Tuning a nanobody against a 5'-nucleotidase

The target is a 5'-nucleotidase from Microbacteriaceae, possibly a single domain of it: MTRILVDLDDTIADWSSRYDSALNRTQGAENIPRSHQHESFDLTTGRTPAEKKIIHAIMAEHSFYAELQPITGAIRALQEMVMDGHEVFLVTSPWVSNPTCASDKLRWVEDHLGTEWSRRTIITSDKTMIRGDVLFDDKGEITGIATPTWTQILVSQPHNRHTEGLVRLRGWFNWREAVMEALK

The starting nanobody, numbered sequentially along the chain, is: QVQLQQSGGGLVQAGGSLRLSCAASGRTSRILSFGWFRQAPGKEREFVGGIHVLYSLTTYADSVRGRFTISRDDAKATVYLQMNSLKPEDTAVYYCATRDRSYYSPTGEAGYIWGQGTQVTVSS

The predicted pose of the binder on its target:
Amino acid sequence: MTRILVDLDDTIADWSSRYDSALNRTQGAENIPRSHQHESFDLTTGRTPAEKKIIHAIMAEHSFYAELQPITGAIRALQEMVMDGHEVFLVTSPWVSNPTCASDKLRWVEDHLGTEWSRRTIITSDKTMIRGDVLFDDKGEITGIATPTWTQILVSQPHNRHTEGLVRLRGWFNWREAVMEALK
Amino acid sequence: QVQLQQSGGGLVQAGGSLRLSCAASGRTSRILSFGWFRQAPGKEREFVGGIHVLYSLTTYADSVRGRFTISRDDAKATVYLQMNSLKPEDTAVYYCATRDRSYYSPTGEAGYIWGQGTQVTVSS
């Protein structure tokens, strides 16, 4: 039995597609990189003040985080983790400048997974303080005040394609293999 | 050495309810989870829902979430599927399944122990 920690945005909830769609509808966003072009986790590197304003406005949209689509295979993988007897928690960091972000994330969890999963959702700005065996997360560098108990499995996204030294998840259908490799 | 015995099922009109039971016997202390699957004629078997034994975390396929509920009888190693607001498309053979530590496969290949199946038929 393994405690598996799973991030939301761009791990099980398709943040990038929602963000790209919003950019495509926005005048003045023509030169803002779309998600496949991202070179780093930070969205604002190299952006003009006007472009930063657009990016932040999109991320501040009411219900932005509640409207994300599940990533292909992610919900099935979570169901499989339960059936395999793993202890599963969702662990997510809200963007604190969006006043509904945390509540919208919990609504997303309830809408796609149900109320019992909302009770197993941990909202924190520091994932290193959360005990577990494995963390699925797309962020290439996770820092905090503690030494993590978990081994990260890096969920592949364009912005982390150059990150080295972590087991990679390239699609949710292979999650078991990734866990086995990470716990070697 | 876990065996699953199913009971319940039958014919019901749309909008009705049924409760399925699945009793485990044998080395039940090693059971990690119970699941419910279903197979309609001409279709592949699909996941309906499951429950983690230790933490009682439930999960459901989208098509049944809100209508179906999984529960356990702590004393009898028995899991139930309460099916409400039934629709004709719920017509299928329903199987309970379990996974224990001796059947765990890191690759996810065939590691379930299956019950015998029970027919549920929902008429309009």
């Amino acid at each position: 039995m393994t405690r598996i920690l799973v991030d939301l945005d761009d791990t099980i909830a398709d943040w990038s597609s929602r963000y790209d769609s919003a950019l495509n509808r926005t005048q003045g966003a023509e030169n803002i990189p779309r998600s496949h072009q991202h070179e780093s986790f930070d969205l604002t590197t190299g952006r003009t003040p006007a472009e930063k304003k657009i990016i932040h406005a999109i991320m501040a949209e009411h219900s932005f985080y509640a409207e994300l689509q599940p990533i292909t295979g992610a919900i099935r993988a979570l169901q499989e983790m339960v059936m395999d007897g793993h202890e599963v928690f969702l662990v997510t960091s809200p963007w604190v400048s969006n006043p509904t972000c945390a509540s919208d994330k919990l609504r997303w969890v309830e809408d796609h997974l149900g109320t019992e999963w909302s009770r197993r959702t941990i909202i924190t700005s520091d994932k290193t303080m959360i005990r577990g065996d494995v963390l699925f997360d797309d962020k290439g560098e996770i820092t905090g005040i503690a030494t993590p108990t978990w081994t990260q499995i890096l969920v592949s996204q364009p912005h982390n394609r150059h990150t080295e030294g972590l087991v990679r998840l390239r699609g949710w259908f292979n999650w078991r293999e990734a866990v086995m490799e990470a716990l070697k | 050495q876990v065996q699953l015995q199913q009971s319940g099922g039958g014919l019901v009109q749309a909008g009705g309810s049924l409760r399925l039971s699945c009793a485990a016997s044998g080395r039940t202390s090693r059971i990690l989870s119970f699941g419910w699957f279903r197979q309609a004629p001409g279709k592949e078997r699909e996941f309906v829902g499951g429950i983690h034994v230790l933490y009682s975390l439930t999960t459901y396929a989208d098509s049944v979430r809100g209508r179906f509920t999984i529960s356990r009888d702590d004393a009898k190693a028995t899991v139930y599927l309460q099916m409400n607001s039934l629709k004709p498309e719920d017509t299928a053979v329903y199987y309970c399944a379990t996974r224990d530590r001796s059947y765990y496969s890191p690759t996810g290949e065939a590691g379930y122990i299956w019950g015998q199946g029970t027919q549920v038929t929902v008429s309009s």

All the structures and changes in binding that follow come from computation, not from experiment.

We begin with G50A, in the nanobody's CDR2, where the glycine only grazes Met83 on a target helix. This variant is predicted to bind more tightly, and it becomes the current lead. The new methyl group rests against Met83, probably filling a small gap beside that greasy side chain. Nearby, the nanobody's Phe37 takes over from Phe47 in contacting the same methionine.

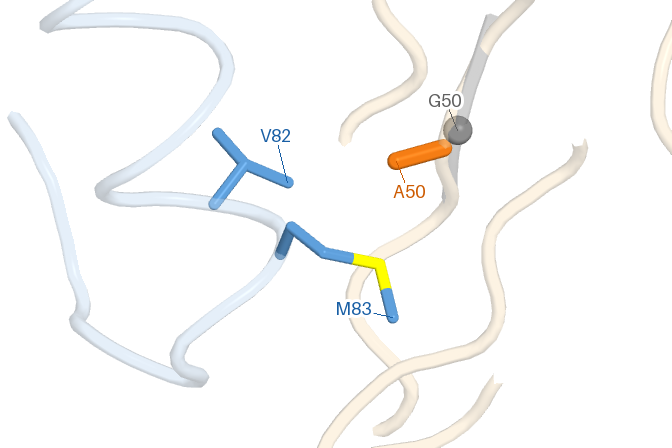
G50A beside the target's Val82 and Met83, with the old side chain in gray, the new one in orange and the target in blue, as in the other close-ups. These views use one predicted model apiece and draw its polar contacts as dashes; some don't hold up in repeat predictions, and the text doesn't count them.

Next comes T59L, also in CDR2. The threonine lies against the target's Gln79, Val82 and Trp117, and hydrogen-bonds to the tryptophan. The mutation is expected to hurt badly, so we keep the threonine. Leucine reaches the target's Leu78 and Leu113, but gives up Val82 and the hydrogen bond. The pose shifts, and the nanobody's Tyr55 and Tyr60 lose backbone hydrogen bonds to the target. In this setting, the larger side chain seems to fit only at its neighbors' expense.

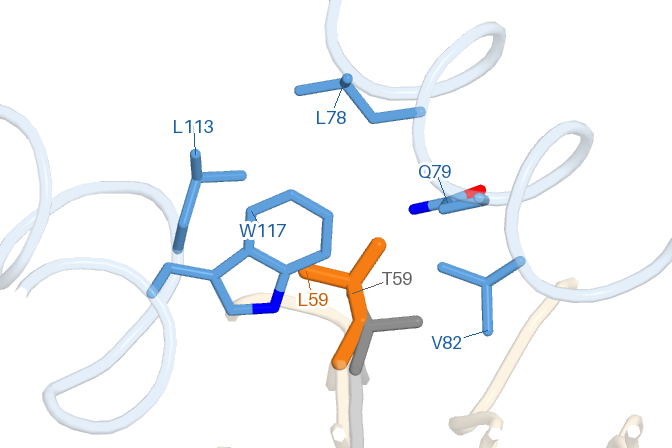
T59L with the target's Leu78, Gln79, Val82, Leu113 and Trp117.

In CDR1, G35Y replaces another glycine that just brushes the target's Met83. Predicted binding is sharply reduced. No reliable pose emerges, so we have no new contacts to read, but a reasonable guess is that the ring has no room.

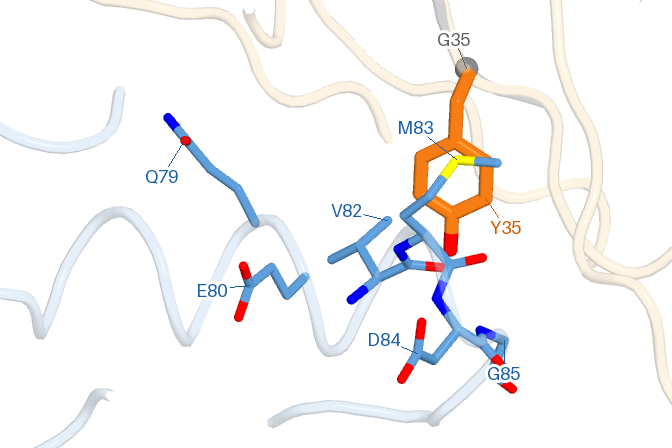
G35Y laid onto the earlier pose, with the target's Gln79, Glu80 and Val82 through Gly85.

Now consider H52G. This CDR2 histidine sits against Gly85, in a target loop, and hydrogen-bonds to its backbone. Predicted binding is essentially unchanged, and the lead stays. Glycine leaves only a faint contact with the target's Val82, which suggests that the histidine contributes little on balance.

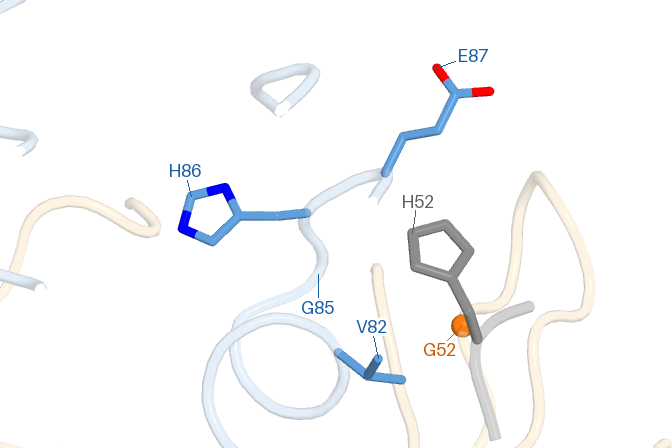
H52G with the target's Val82, Gly85, His86 and Glu87.

With G35E we return to the glycine at the edge of the target's Met83. This is predicted to impair binding severely. Again the complex cannot be placed with confidence. Glutamate and tyrosine differ greatly in chemistry, so added bulk is the likely common problem.

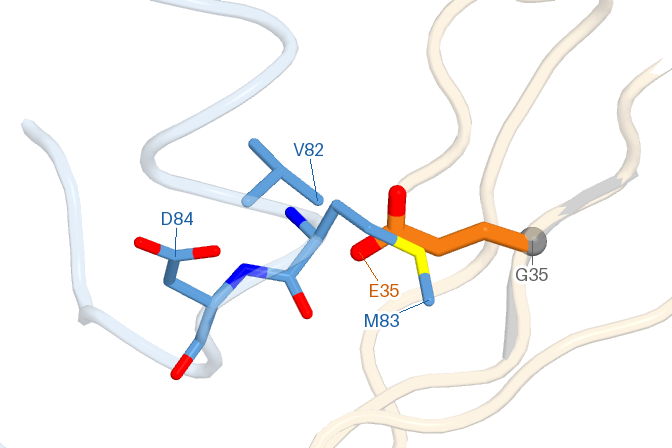
G35E laid onto the earlier pose, with the target's Val82, Met83 and Asp84.

Moving to CDR3, Y103N changes a tyrosine that has no lasting contact with the target. The variant is predicted to bind about as well as the current lead. Asparagine makes no lasting contact either, so the position appears to lie outside the interface.

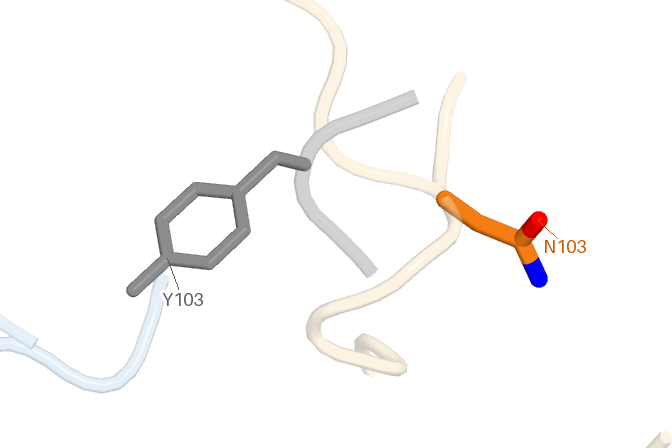
Y103N, with the old binder laid onto the new pose and no target residue near enough to draw.

What about L32R, in CDR1, where leucine leans on the target's Gly85? It is expected neither to help nor to hurt. Arginine leans on the same glycine, presumably through the carbon chain that lets it stand in for leucine.

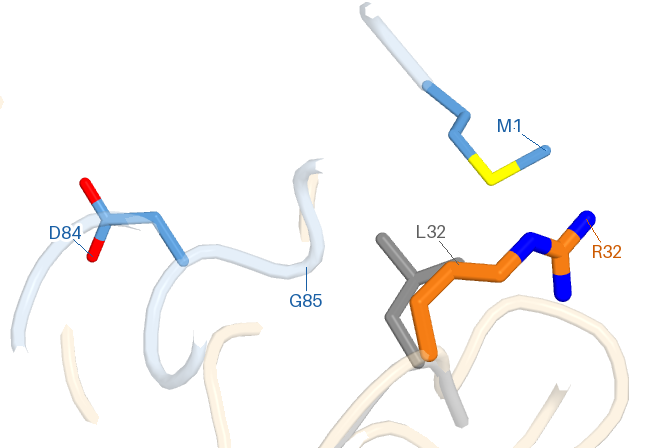
L32R with the target's Met1, Asp84 and Gly85.

The mutation Y55E puts a charge in CDR2. The tyrosine lies against the target's Glu87 and Arg120, hydrogen-bonding to the glutamate and, through its backbone, to the arginine. Predicted binding hardly moves. The new glutamate forms a salt bridge with Arg120 but also sits near the negative Glu87, so attraction and repulsion may cancel.

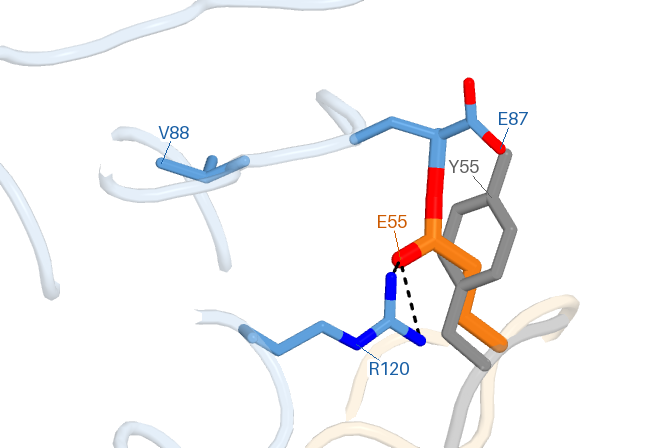
Y55E with the target's Glu87, Val88 and Arg120.

We revisit the histidine that contacts and hydrogen-bonds to the target's Gly85, this time with H52S. Predicted binding is improved, and the current lead now carries G50A and H52S. Serine itself only skims the target's Val82 and Gly85, but the surrounding contacts rearrange: the nanobody's Leu32 moves onto Asp84, its Tyr55 meets His86, and its Arg99 meets Met83. A smaller residue may let the loops settle differently. Glycine brought no such gain, however, and the contacts do not explain the difference.

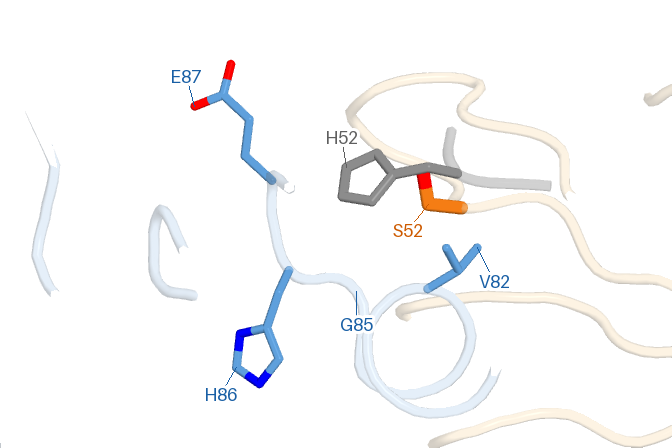
H52S with the target's Val82, Gly85, His86 and Glu87.

Back in CDR1 we have S33H. The serine nestles against the target's Met83 and hydrogen-bonds to its backbone. This variant is predicted to bind far more weakly, and it yields no dependable pose. Histidine is probably unable to reproduce that short-range bond in the space available.

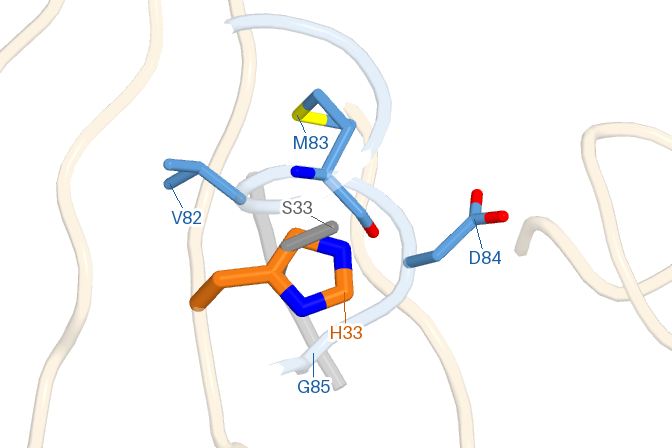
S33H with the target's Val82, Met83, Asp84 and Gly85.

R99D reverses a charge in CDR3. The arginine lies along the target's Met83 and Asp84 and forms a salt bridge with the aspartate, though it is also close to the target's positive Arg176. The reversal is expected to hurt a great deal. Asp99 still touches Asp84, but the salt bridge and the Met83 contact are gone. Placing acid against acid likely costs more than any relief near Arg176.

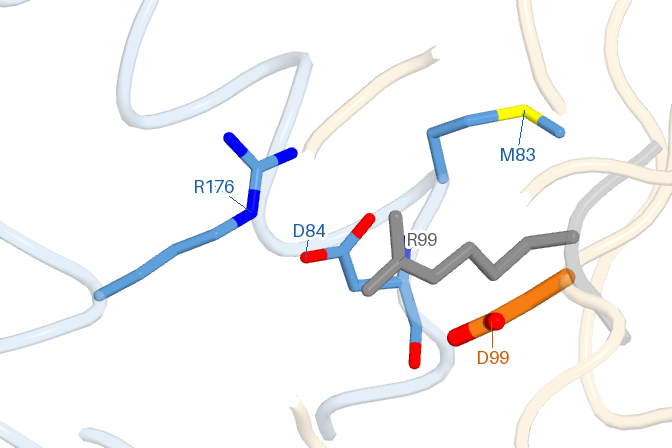
R99D with the target's Met83, Asp84 and Arg176.

Now T59L is made on the current lead. As before, the threonine touches the target's Gln79, Val82 and Trp117 and hydrogen-bonds to the tryptophan. Here the mutation is predicted to improve binding, and we carry it forward. Leucine reaches the target's Leu78 and Leu113 while keeping all the threonine's neighbors, Val82 included, so it fills a largely hydrophobic patch. Next door, the nanobody's Thr58 gains hydrogen bonds to the target's Glu116 and Trp117. The two backgrounds differ only by H52S, so the serine presumably lets CDR2 accommodate the leucine. The same mutation can fare very differently once a residue elsewhere changes.

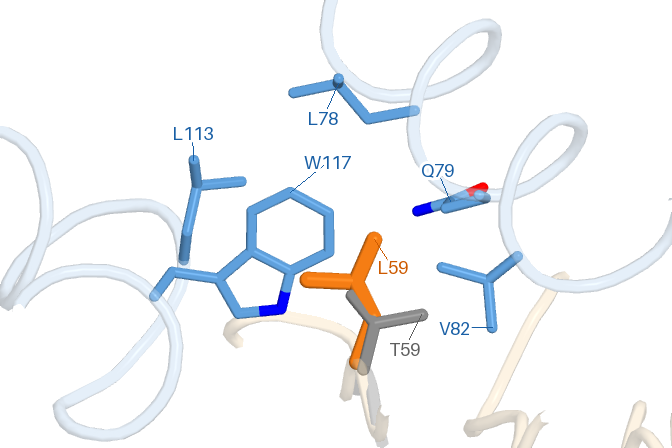
T59L in the Ser52 background, with the target's Leu78, Gln79, Val82, Leu113 and Trp117.

S33D offers another replacement for the serine that touches the target's Met83 and bonds to its backbone. Predicted binding falls steeply, with no trustworthy pose. Like histidine, aspartate is larger than serine, and it cannot normally donate a hydrogen bond. The site seems to need a small hydroxyl.

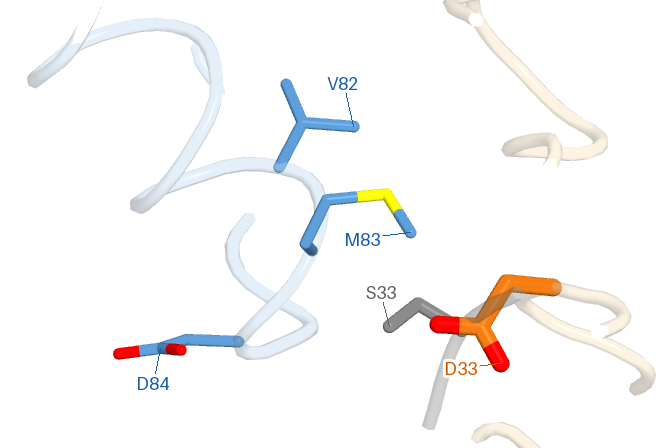
S33D with the target's Val82, Met83 and Asp84.

Further along CDR3, P106R replaces a proline that makes only glancing contact with the target's Arg176. Predicted binding stays about level. The arginine's contact is just as slight, probably too slight for the like charges to matter.

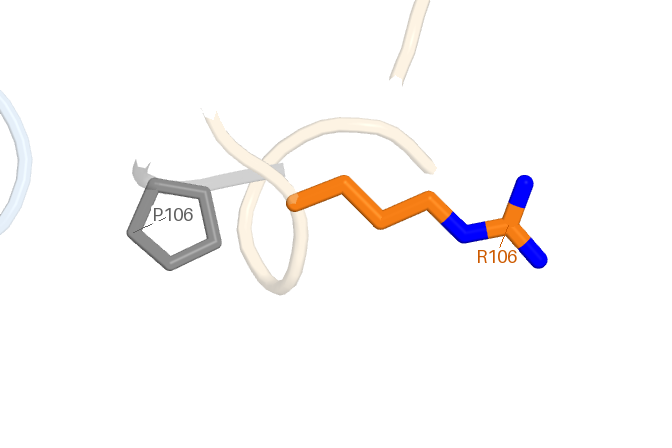
P106R, with the old binder laid onto the new pose and no target residue near enough to draw.

Close by, G108D alters a glycine at the fringe of the target's Glu80 and Arg176. No appreciable change in binding is predicted. The aspartate finds no steady partner and may simply face solvent, although the nanobody's Pro106 and Thr107 pick up contacts with the target's Met180 and Glu177.

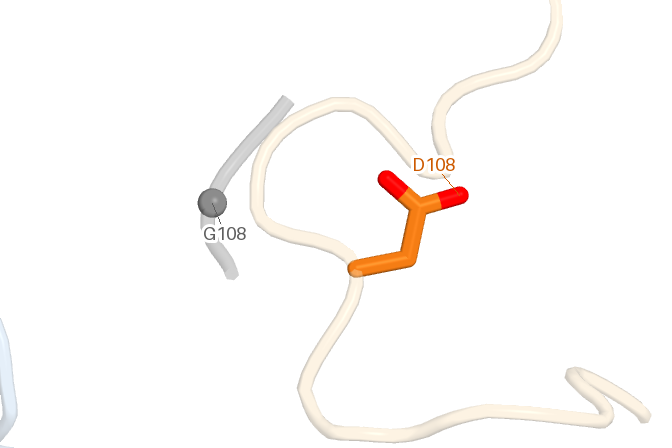
G108D, with the old binder laid onto the new pose and no target residue near enough to draw.

We also retry G35Y, now with Ser52 and Leu59 in place and the glycine still grazing the target's Met83. It is predicted to impair binding heavily. Once more there is no credible pose, so the CDR2 changes apparently make no room here.

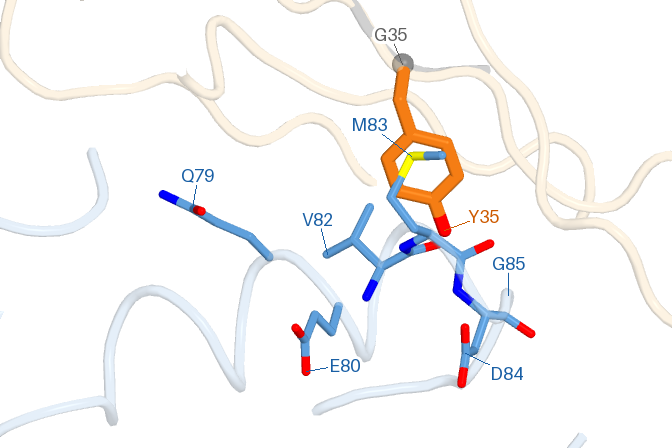
G35Y laid onto the preceding lead's pose, with the target's Gln79, Glu80 and Val82 through Gly85.

P106E tests a negative charge at the proline that skirts the target's Arg176. The variant is expected to bind much as the current lead does. Glutamate forms no lasting contact, let alone a salt bridge. Since neither charge matters, this position is probably too peripheral to grip the target.

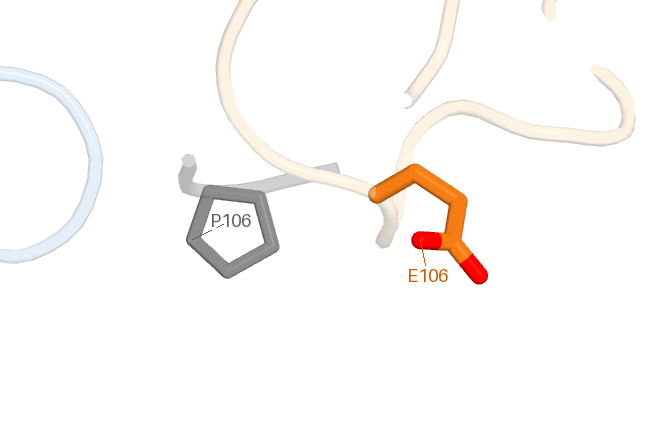
P106E, with the old binder laid onto the new pose and no target residue near enough to draw.

The best design, then, combines G50A, H52S and T59L. It has a confidently modelled interface and is predicted to bind far more tightly than the starting nanobody.

Its sequence is: QVQLQQSGGGLVQAGGSLRLSCAASGRTSRILSFGWFRQAPGKEREFVGAISVLYSLTLYADSVRGRFTISRDDAKATVYLQMNSLKPEDTAVYYCATRDRSYYSPTGEAGYIWGQGTQVTVSS

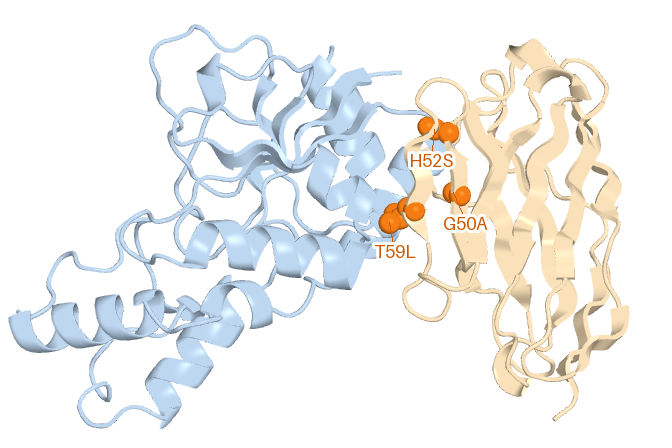
The final complex, with the target in pale blue, the nanobody in pale orange and the side chains that differ from the start as orange spheres.

So what does this target want? The predictions favor a close fit around its Met83, with the nanobody supplying alanine at 50, a hydrogen-bonding serine at 33 and glycine at 35, alongside Tyr112. They favor arginine at 99, paired with the target's Asp84. On the patch formed by the target's Leu78, Val82, Leu113 and Trp117, they favor leucine at 59, provided serine has replaced histidine at 52. The nanobody's Leu57 and Thr58 extend that contact, though neither was varied. Its positions 32, 55, 103, 106 and 108 tolerate the substitutions tried but gain nothing from them. What the predictions warn against is a larger side chain at 33 or 35, an acid facing the target's Asp84, and leucine at 59 while His52 remains.